# Designing a minibinder against an Mth938-like protein

The target is an Mth938-like domain-containing protein from Burkholderiales.

Target sequence: MKLHAERIEGTNAIARHGKDGVMVNGVQFTSSVVVPWTGLVTLWPVARFADLNTEHFAALAQHEPELILFGSGEKLRFPPASLLRTLIDRRIGFETMDTAAACRTYNVLLSEGRNVVAGLLFEH

Starting binder sequence: MSSEIIEEFEKIYKSFRNFFIELIADAKENGQPGITRILILLFLRFSRFFFFIYVRIEEEEEKKKKQ

Here is the predicted structure of the unmutated complex.
Amino acid sequence: MKLHAERIEGTNAIARHGKDGVMVNGVQFTSSVVVPWTGLVTLWPVARFADLNTEHFAALAQHEPELILFGSGEKLRFPPASLLRTLIDRRIGFETMDTAAACRTYNVLLSEGRNVVAGLLFEH
Amino acid sequence: MSSEIIEEFEKIYKSFRNFFIELIADAKENGQPGITRILILLFLRFSRFFFFIYVRIEEEEEKKKKQ
């Protein structure tokens, strides 16, 4: 790549992803993670879709993103809307897709300068 | 139980969202930065709109159960 301007310095691009996790900034994460467009990549303390609660989504919203990308695991699953209501009040967009699709969509939006947060569920 | 309405919404949403993502990827791959930016801005608006509708549909279904 000749055009350095297409990469925004200090952003958290997802370098690799698969069933077992994602690699961000040279670090492999094998459990659920929060990947904000900038700042620290942190563990997301949820290992099953059924255990999601409002606090898990509040952790994504605290970054004040334009859009939250929720990777719901190996299959697309819609979380109950009751867990997501506060995102509407804060005018934060929300997308749910399988985790692999979330990683790809996240990288596209990140490369276009969008303030996105990925909440990536891995159920082992 | 009105899960049929929610299921139909999820089906329509998934189809339309996937179409948008394909358009963005195509524009970016073809080196069309102006089109890519416009599609992303529309996608963000679409995401907020459908998310708002999704929450409204579930709230309305919950009200029916309580009546």

All structures here are predicted, and every effect on binding is computed from them rather than measured.

## 1. Thr36 to Ala

Thr36, on the binder's second helix, rests against target Glu112. What happens if it shrinks to Ala?

Result: The change is expected to hurt binding, so the starting design remains the baseline. Ala36 makes no lasting contact with the target, probably because its methyl group is too short to reach Glu112.

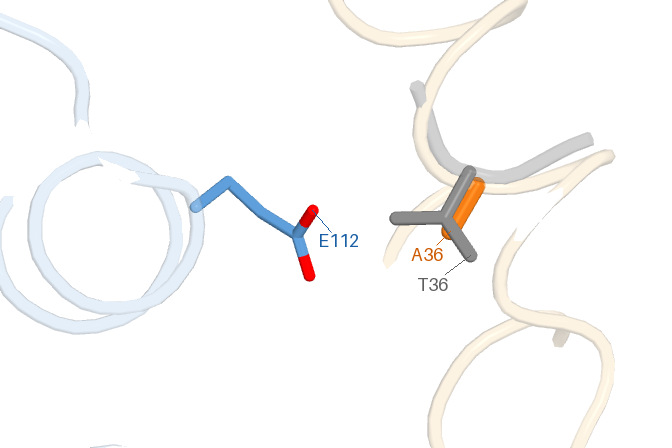
Thr36 to Ala near target Glu112, with the old side chain gray, the new one orange and the target blue. These views use one predicted model apiece and draw its polar contacts as dashes; the description keeps to bonds found in a majority of the models.

## 2. Ile35 to Ala

Next door, binder Ile35 has no regular partner on the target. Does trimming it to Ala matter?

Result: Little difference is expected, and the baseline stays. Ala35 also stays clear of the target, suggesting that this position contributes little to the interface.

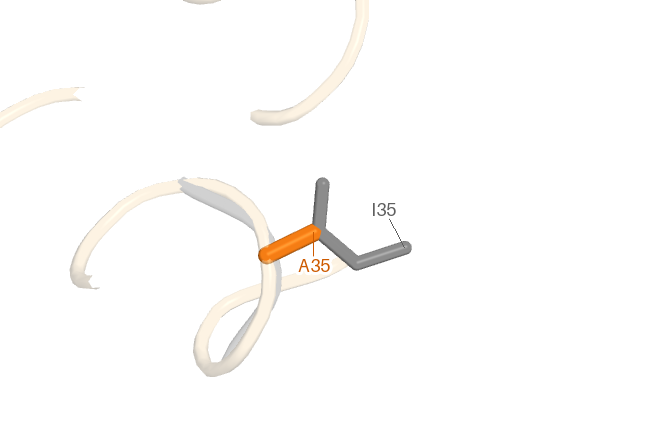
Ile35 to Ala, with no target residue close enough to draw.

## 3. Arg48 to Asn and Glu58 to Asp

On the second helix, binder Arg48 hydrogen-bonds to the backbone of target Arg91. Binder Glu58 touches target Ala81 and hydrogen-bonds to its backbone. What if they shorten to Asn and Asp, respectively?

Result: The pair is expected to hurt and is dropped. Asn48 only grazes target Gly93, while Asp58 still touches Ala81. Both hydrogen bonds disappear, as does a salt bridge from binder Arg17 to target Glu95. These losses may outweigh new contacts elsewhere, but this variant cannot separate the two changes.

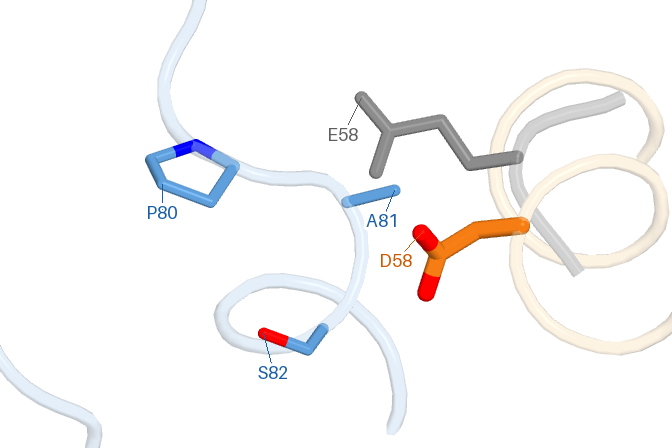
Glu58 to Asp beside target Pro80, Ala81 and Ser82.

## 4. Thr36 to Asp

Binder Thr36 offers a neutral side chain to target Glu112. How does Asp fare there?

Result: This is expected to hurt badly, and Thr36 stays. The binder can no longer be placed reliably on the target, so its contacts are unknown. Repulsion between Asp36 and Glu112, both negative, is a plausible cause.

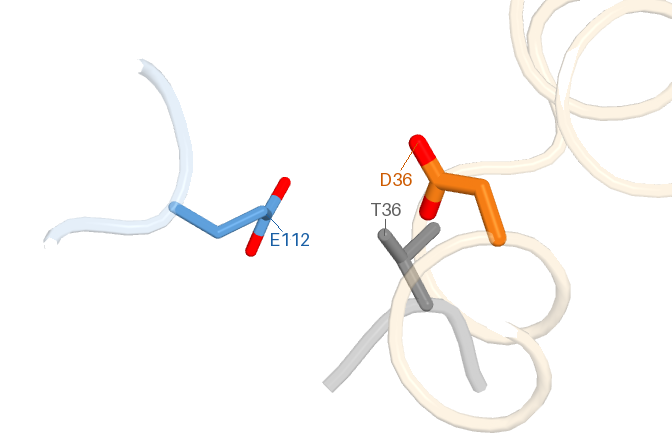
Thr36 to Asp near target Glu112.

## 5. Phe46 to Pro and Glu59 to Gln

In the binder's second helix, Phe46 has no persistent target contact, while Glu59 forms a salt bridge with target Arg85. What follows from making them Pro and Gln, respectively?

Result: Together they are expected to hurt greatly, and neither is kept. No dependable bound arrangement emerges. Proline may distort the helix, and neutral Gln cannot form a salt bridge, so either or both could be responsible.

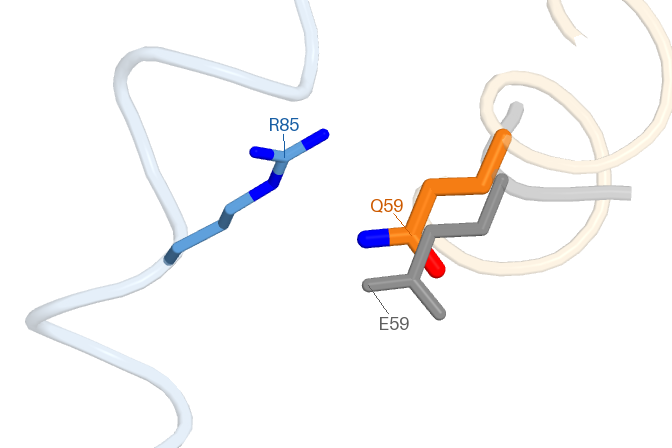
Glu59 to Gln beside target Arg85.

## 6. Lys14 to Val

Lys14, on the binder's first helix, lies against target Leu76. What does Val do in its place?

Result: Val14 is expected to help and joins the baseline. It touches both Leu76 and Phe78 on the target, although binder Tyr13 loses contact with Phe78. A compact nonpolar side chain probably suits this hydrophobic patch better than a flexible, charged one.

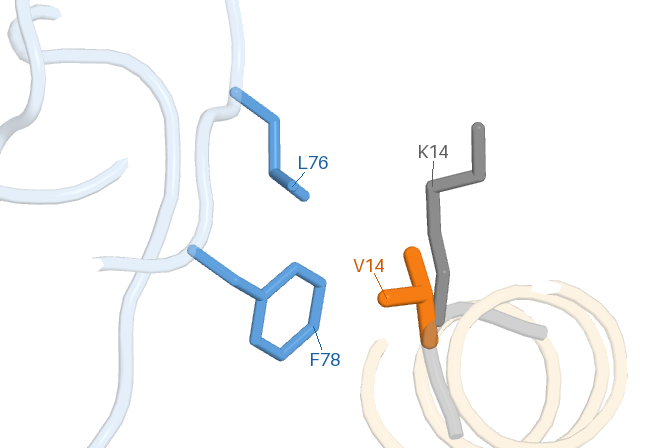
Lys14 to Val with target Leu76 and Phe78.

## 7. Glu58 to Asp

In this baseline, binder Glu58 simply leans on target Ala81. What if it alone becomes Asp?

Result: Predicted binding hardly moves, so Glu58 stays. Asp58 keeps the Ala81 contact and adds a salt bridge to target Arg85, without evident benefit. This points to Asn48, or the combination, as the trouble in variant 3, though the baseline has since changed.

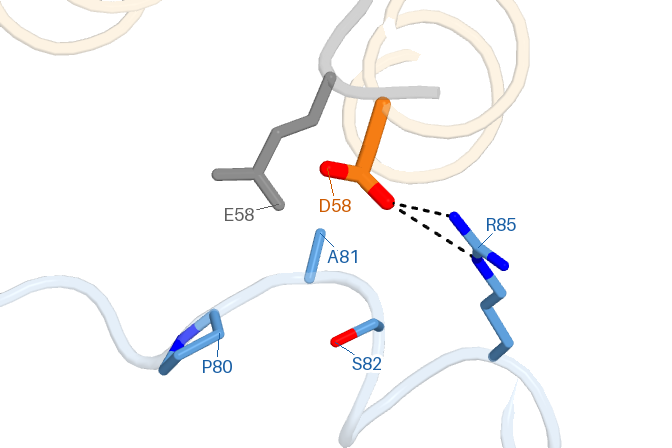
Glu58 to Asp with target Pro80, Ala81, Ser82 and Arg85.

## 8. Arg48 to Tyr

Binder Arg48 now touches target Arg91 and Gly93, hydrogen-bonding to the backbone of Arg91 while sitting near its positive charge. How does uncharged Tyr compare?

Result: It is expected neither to help nor to hurt, and is not adopted. Tyr48 meets target Ile88 and Arg91 and hydrogen-bonds to the Ile88 backbone. Relief from charge repulsion may be offset by binder Phe51 losing touch with target Leu87 and Ile88.

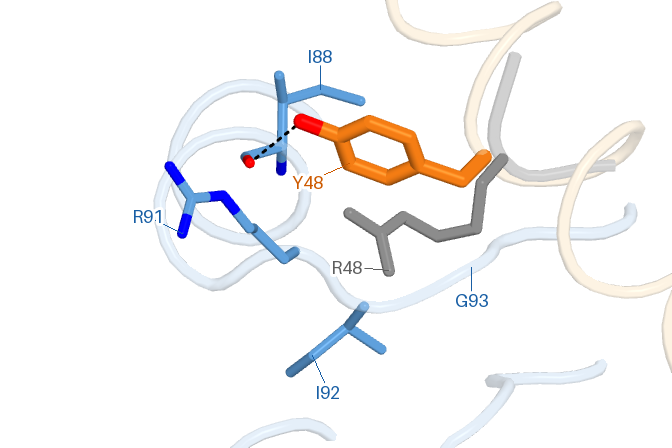
Arg48 to Tyr among target Ile88, Arg91, Ile92 and Gly93.

## 9. Leu41 to Pro

Binder Leu41, within the second helix, only brushes target Arg114. What is the effect of Pro here?

Result: The prediction is about level, and Leu41 stays. Pro41 has no lasting target contact, and binder Thr36 now hydrogen-bonds to target Glu112. Proline usually strains a helix, and the contacts do not explain its tolerance here.

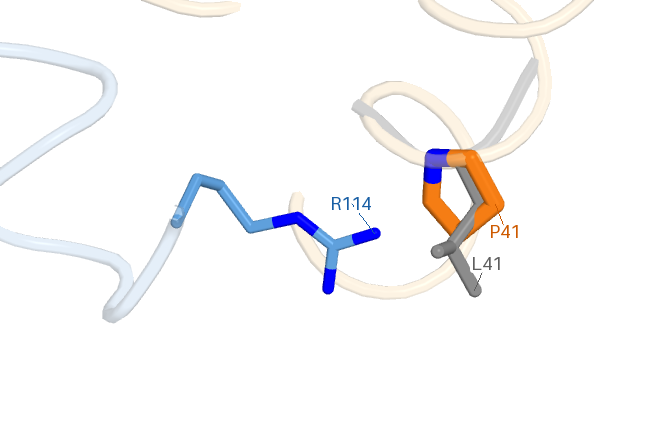
Leu41 to Pro near target Arg114.

## 10. Ser47 to Ile and Tyr54 to Met

Along the second helix, binder Ser47 hydrogen-bonds to target Glu95, and binder Tyr54 sits against target Phe78. What if they become Ile and Met, respectively?

Result: This variant is expected to hurt severely and is set aside. Ile47 touches Glu95 but lacks a hydroxyl to bond with it, Met54 finds no stable partner, and binder Phe43 loses contact with Glu95. Losing the hydrogen bond, the aromatic contact or both could explain the drop.

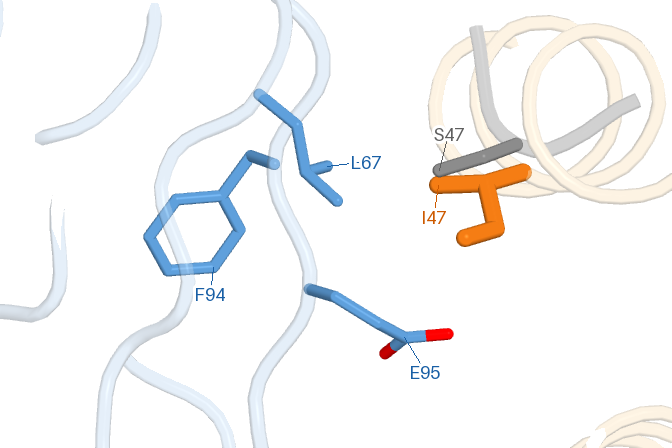
Ser47 to Ile with target Leu67, Phe94 and Glu95.

## 11. Phe51 to Asn

Binder Phe51, on the second helix, nestles among target Leu84, Leu87, Ile88 and Phe94. How does the smaller, polar Asn do?

Result: The change is expected to help, and Asn51 is carried forward with Val14. It gives up the leucines but still touches Ile88 and Phe94, and it hydrogen-bonds to the Phe94 backbone. Satisfying a backbone group on this target strand may be worth more than the lost hydrophobic contact.

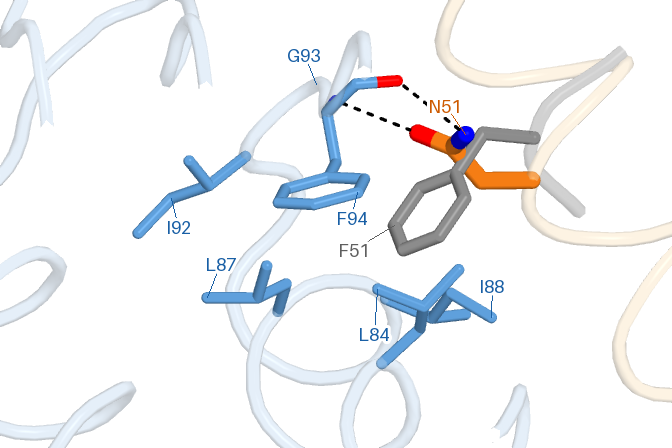
Phe51 to Asn among target residues including Leu84, Leu87, Ile88 and Phe94.

## 12. Phe43 to Arg

Binder Phe43, also on the second helix, lies against target Glu95. What happens with positively charged Arg?

Result: Arg43 is expected to hurt, so Phe43 remains. A salt bridge to Glu95 forms, but binder Tyr13 loses its hydrogen bond to that residue, and binder Val14 parts from target Leu76. The new charge pair seems to come at the expense of existing interactions.

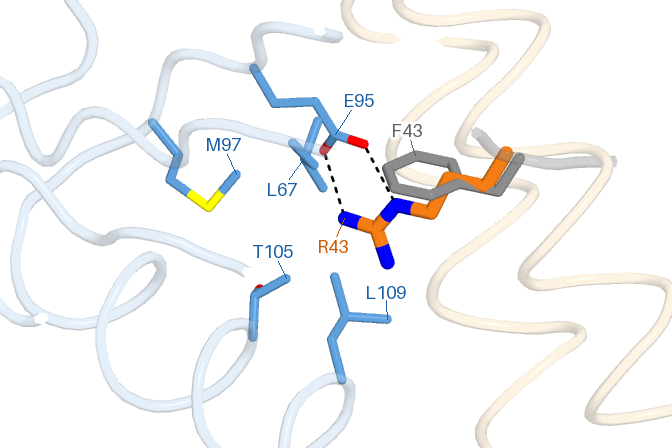
Phe43 to Arg with target Leu67, Glu95, Met97, Thr105 and Leu109.

## 13. Phe50 to Asp

Phe50, on the binder's second helix, makes no consistent target contact in the baseline. Does a switch to Asp matter?

Result: It is expected to hurt substantially and is discarded. Asp50 has no regular partner either, and binder Glu58 loses a hydrogen bond to the backbone of target Ser82. The contacts hardly explain so large an effect. Perhaps Asp destabilizes the helix or sits poorly near nonpolar target Phe78.

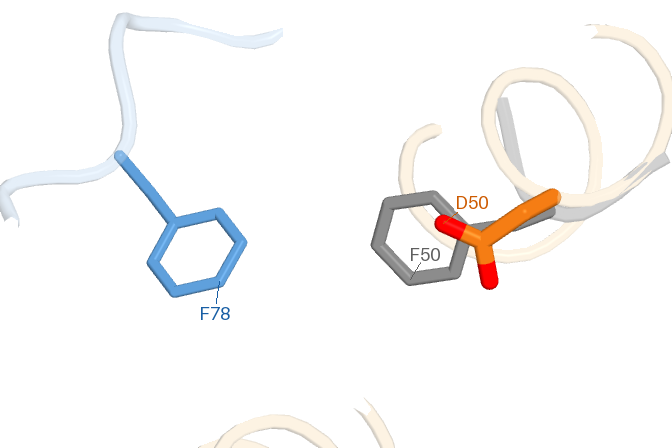
Phe50 to Asp near target Phe78.

## 14. Glu10 to Lys

Binder Glu10, on the first helix, touches target Phe78. What does reversing its charge with Lys do?

Result: No appreciable change is expected, and Glu10 stays. Lys10 also touches Phe78, so the contact probably relies on the hydrocarbon stretch that both side chains share.

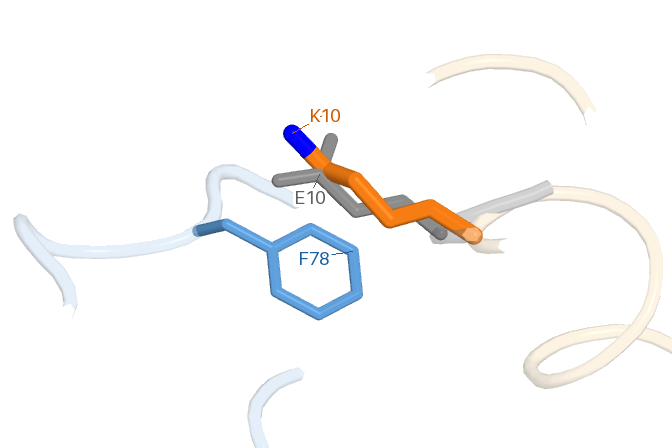
Glu10 to Lys beside target Phe78.

## 15. Glu58 to Tyr

Binder Glu58 now touches target Ala81 and hydrogen-bonds to the target backbone at Ala81 and Ser82. What if it becomes Tyr?

Result: Expected binding is much the same, leaving the baseline unchanged. Tyr58 rests on Ala81 without those hydrogen bonds, which suggests that they contribute little.

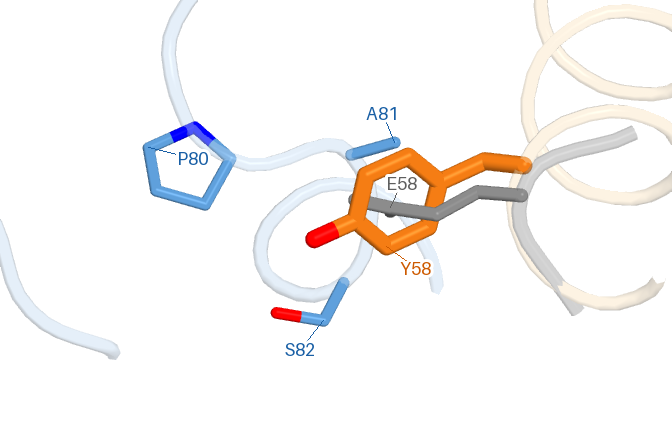
Glu58 to Tyr beside target Pro80, Ala81 and Ser82.

## 16. Arg17 to Ala

From the first helix, binder Arg17 forms a salt bridge with target Glu95, hydrogen-bonds to the backbone of target Thr96 and touches target Met97. How does Ala compare?

Result: The change is expected to hurt, and Arg17 is retained. Ala17 makes only a glancing contact with Glu95. It likely lacks the reach and the charged group needed to engage this strand.

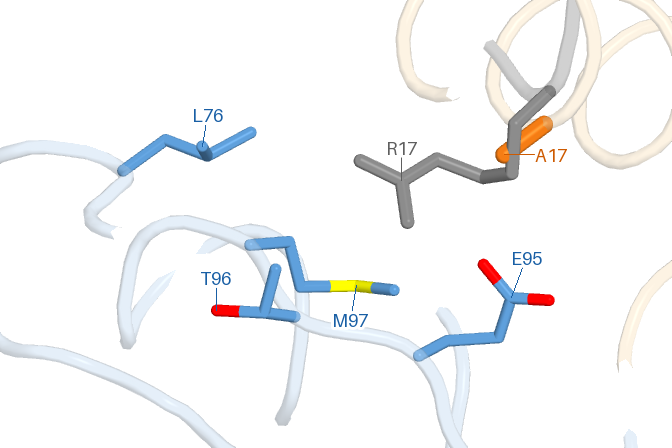
Arg17 to Ala with target Leu76, Glu95, Thr96 and Met97.

## 17. Tyr13 to Trp and Ala25 to Val

On the first helix, binder Tyr13 touches and hydrogen-bonds to target Glu95, while binder Ala25 has no regular partner. What comes of changing them to Trp and Val, respectively?

Result: The pair is expected to help, and both are kept. Trp13 preserves the hydrogen bond and also reaches target Phe78, while Val25 meets target Val108. Binder Ile21 gains contact with target Thr105. Broader nonpolar contact is the likely reason, though neither change can be credited alone.

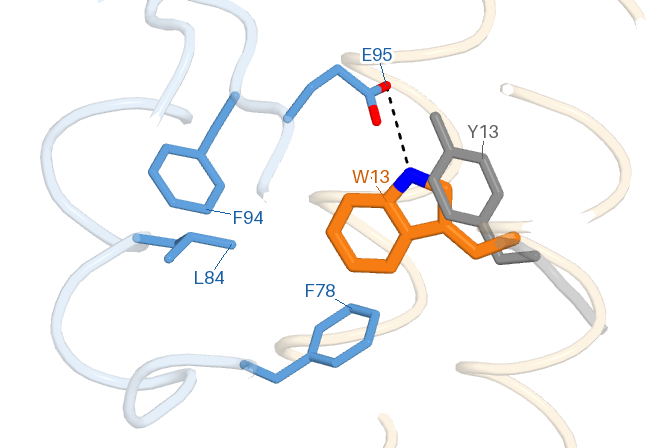
Tyr13 to Trp with target Phe78, Leu84, Phe94 and Glu95.

## What the target wants

The best design combines Tyr13 to Trp, Lys14 to Val, Ala25 to Val and Phe51 to Asn. It is predicted to bind far better than the start, with a confidently modelled interface.

Final binder sequence: MSSEIIEEFEKIWVSFRNFFIELIVDAKENGQPGITRILILLFLRFSRFFNFIYVRIEEEEEKKKKQ

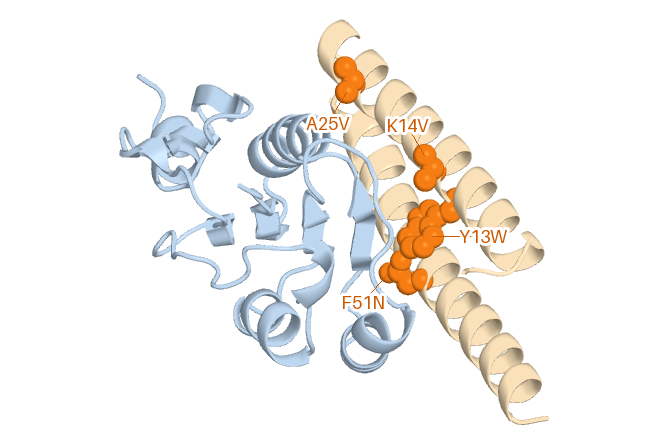
The final complex, with the target pale blue, the binder pale orange and the changed side chains as orange spheres.

The predictions favor polar partners for the target strand around Glu95. Binder Arg17 supplies a long, positive side chain, Trp13 and Ser47 hydrogen-bond to Glu95, and Asn51 bonds to the backbone of target Phe94.

Around this center, they favor nonpolar contact. Binder Trp13, Val14 and Tyr54 surround target Phe78, while binder Ile21, Val25 and Ile40 cover the target helix from Thr105 to Glu112. Binder Thr36 also meets Glu112, and salt bridges persist from binder Lys28 to target Glu112 and from binder Glu59 to target Arg85, though neither bridge is tested alone. Binder positions 10, 35, 41 and 58 appear tolerant, and position 48 accepts Arg or Tyr, both long enough to bond to the target backbone.

The predictions disfavor Ala at binder position 17 or 36, Arg at 43 and especially Asp at 36 or 50. They also disfavor three pairs: Asn48 with Asp58, Pro46 with Gln59, and Ile47 with Met54. The favored binder preserves the hydrogen bonds around target Glu95 and extends nonpolar contact on either side.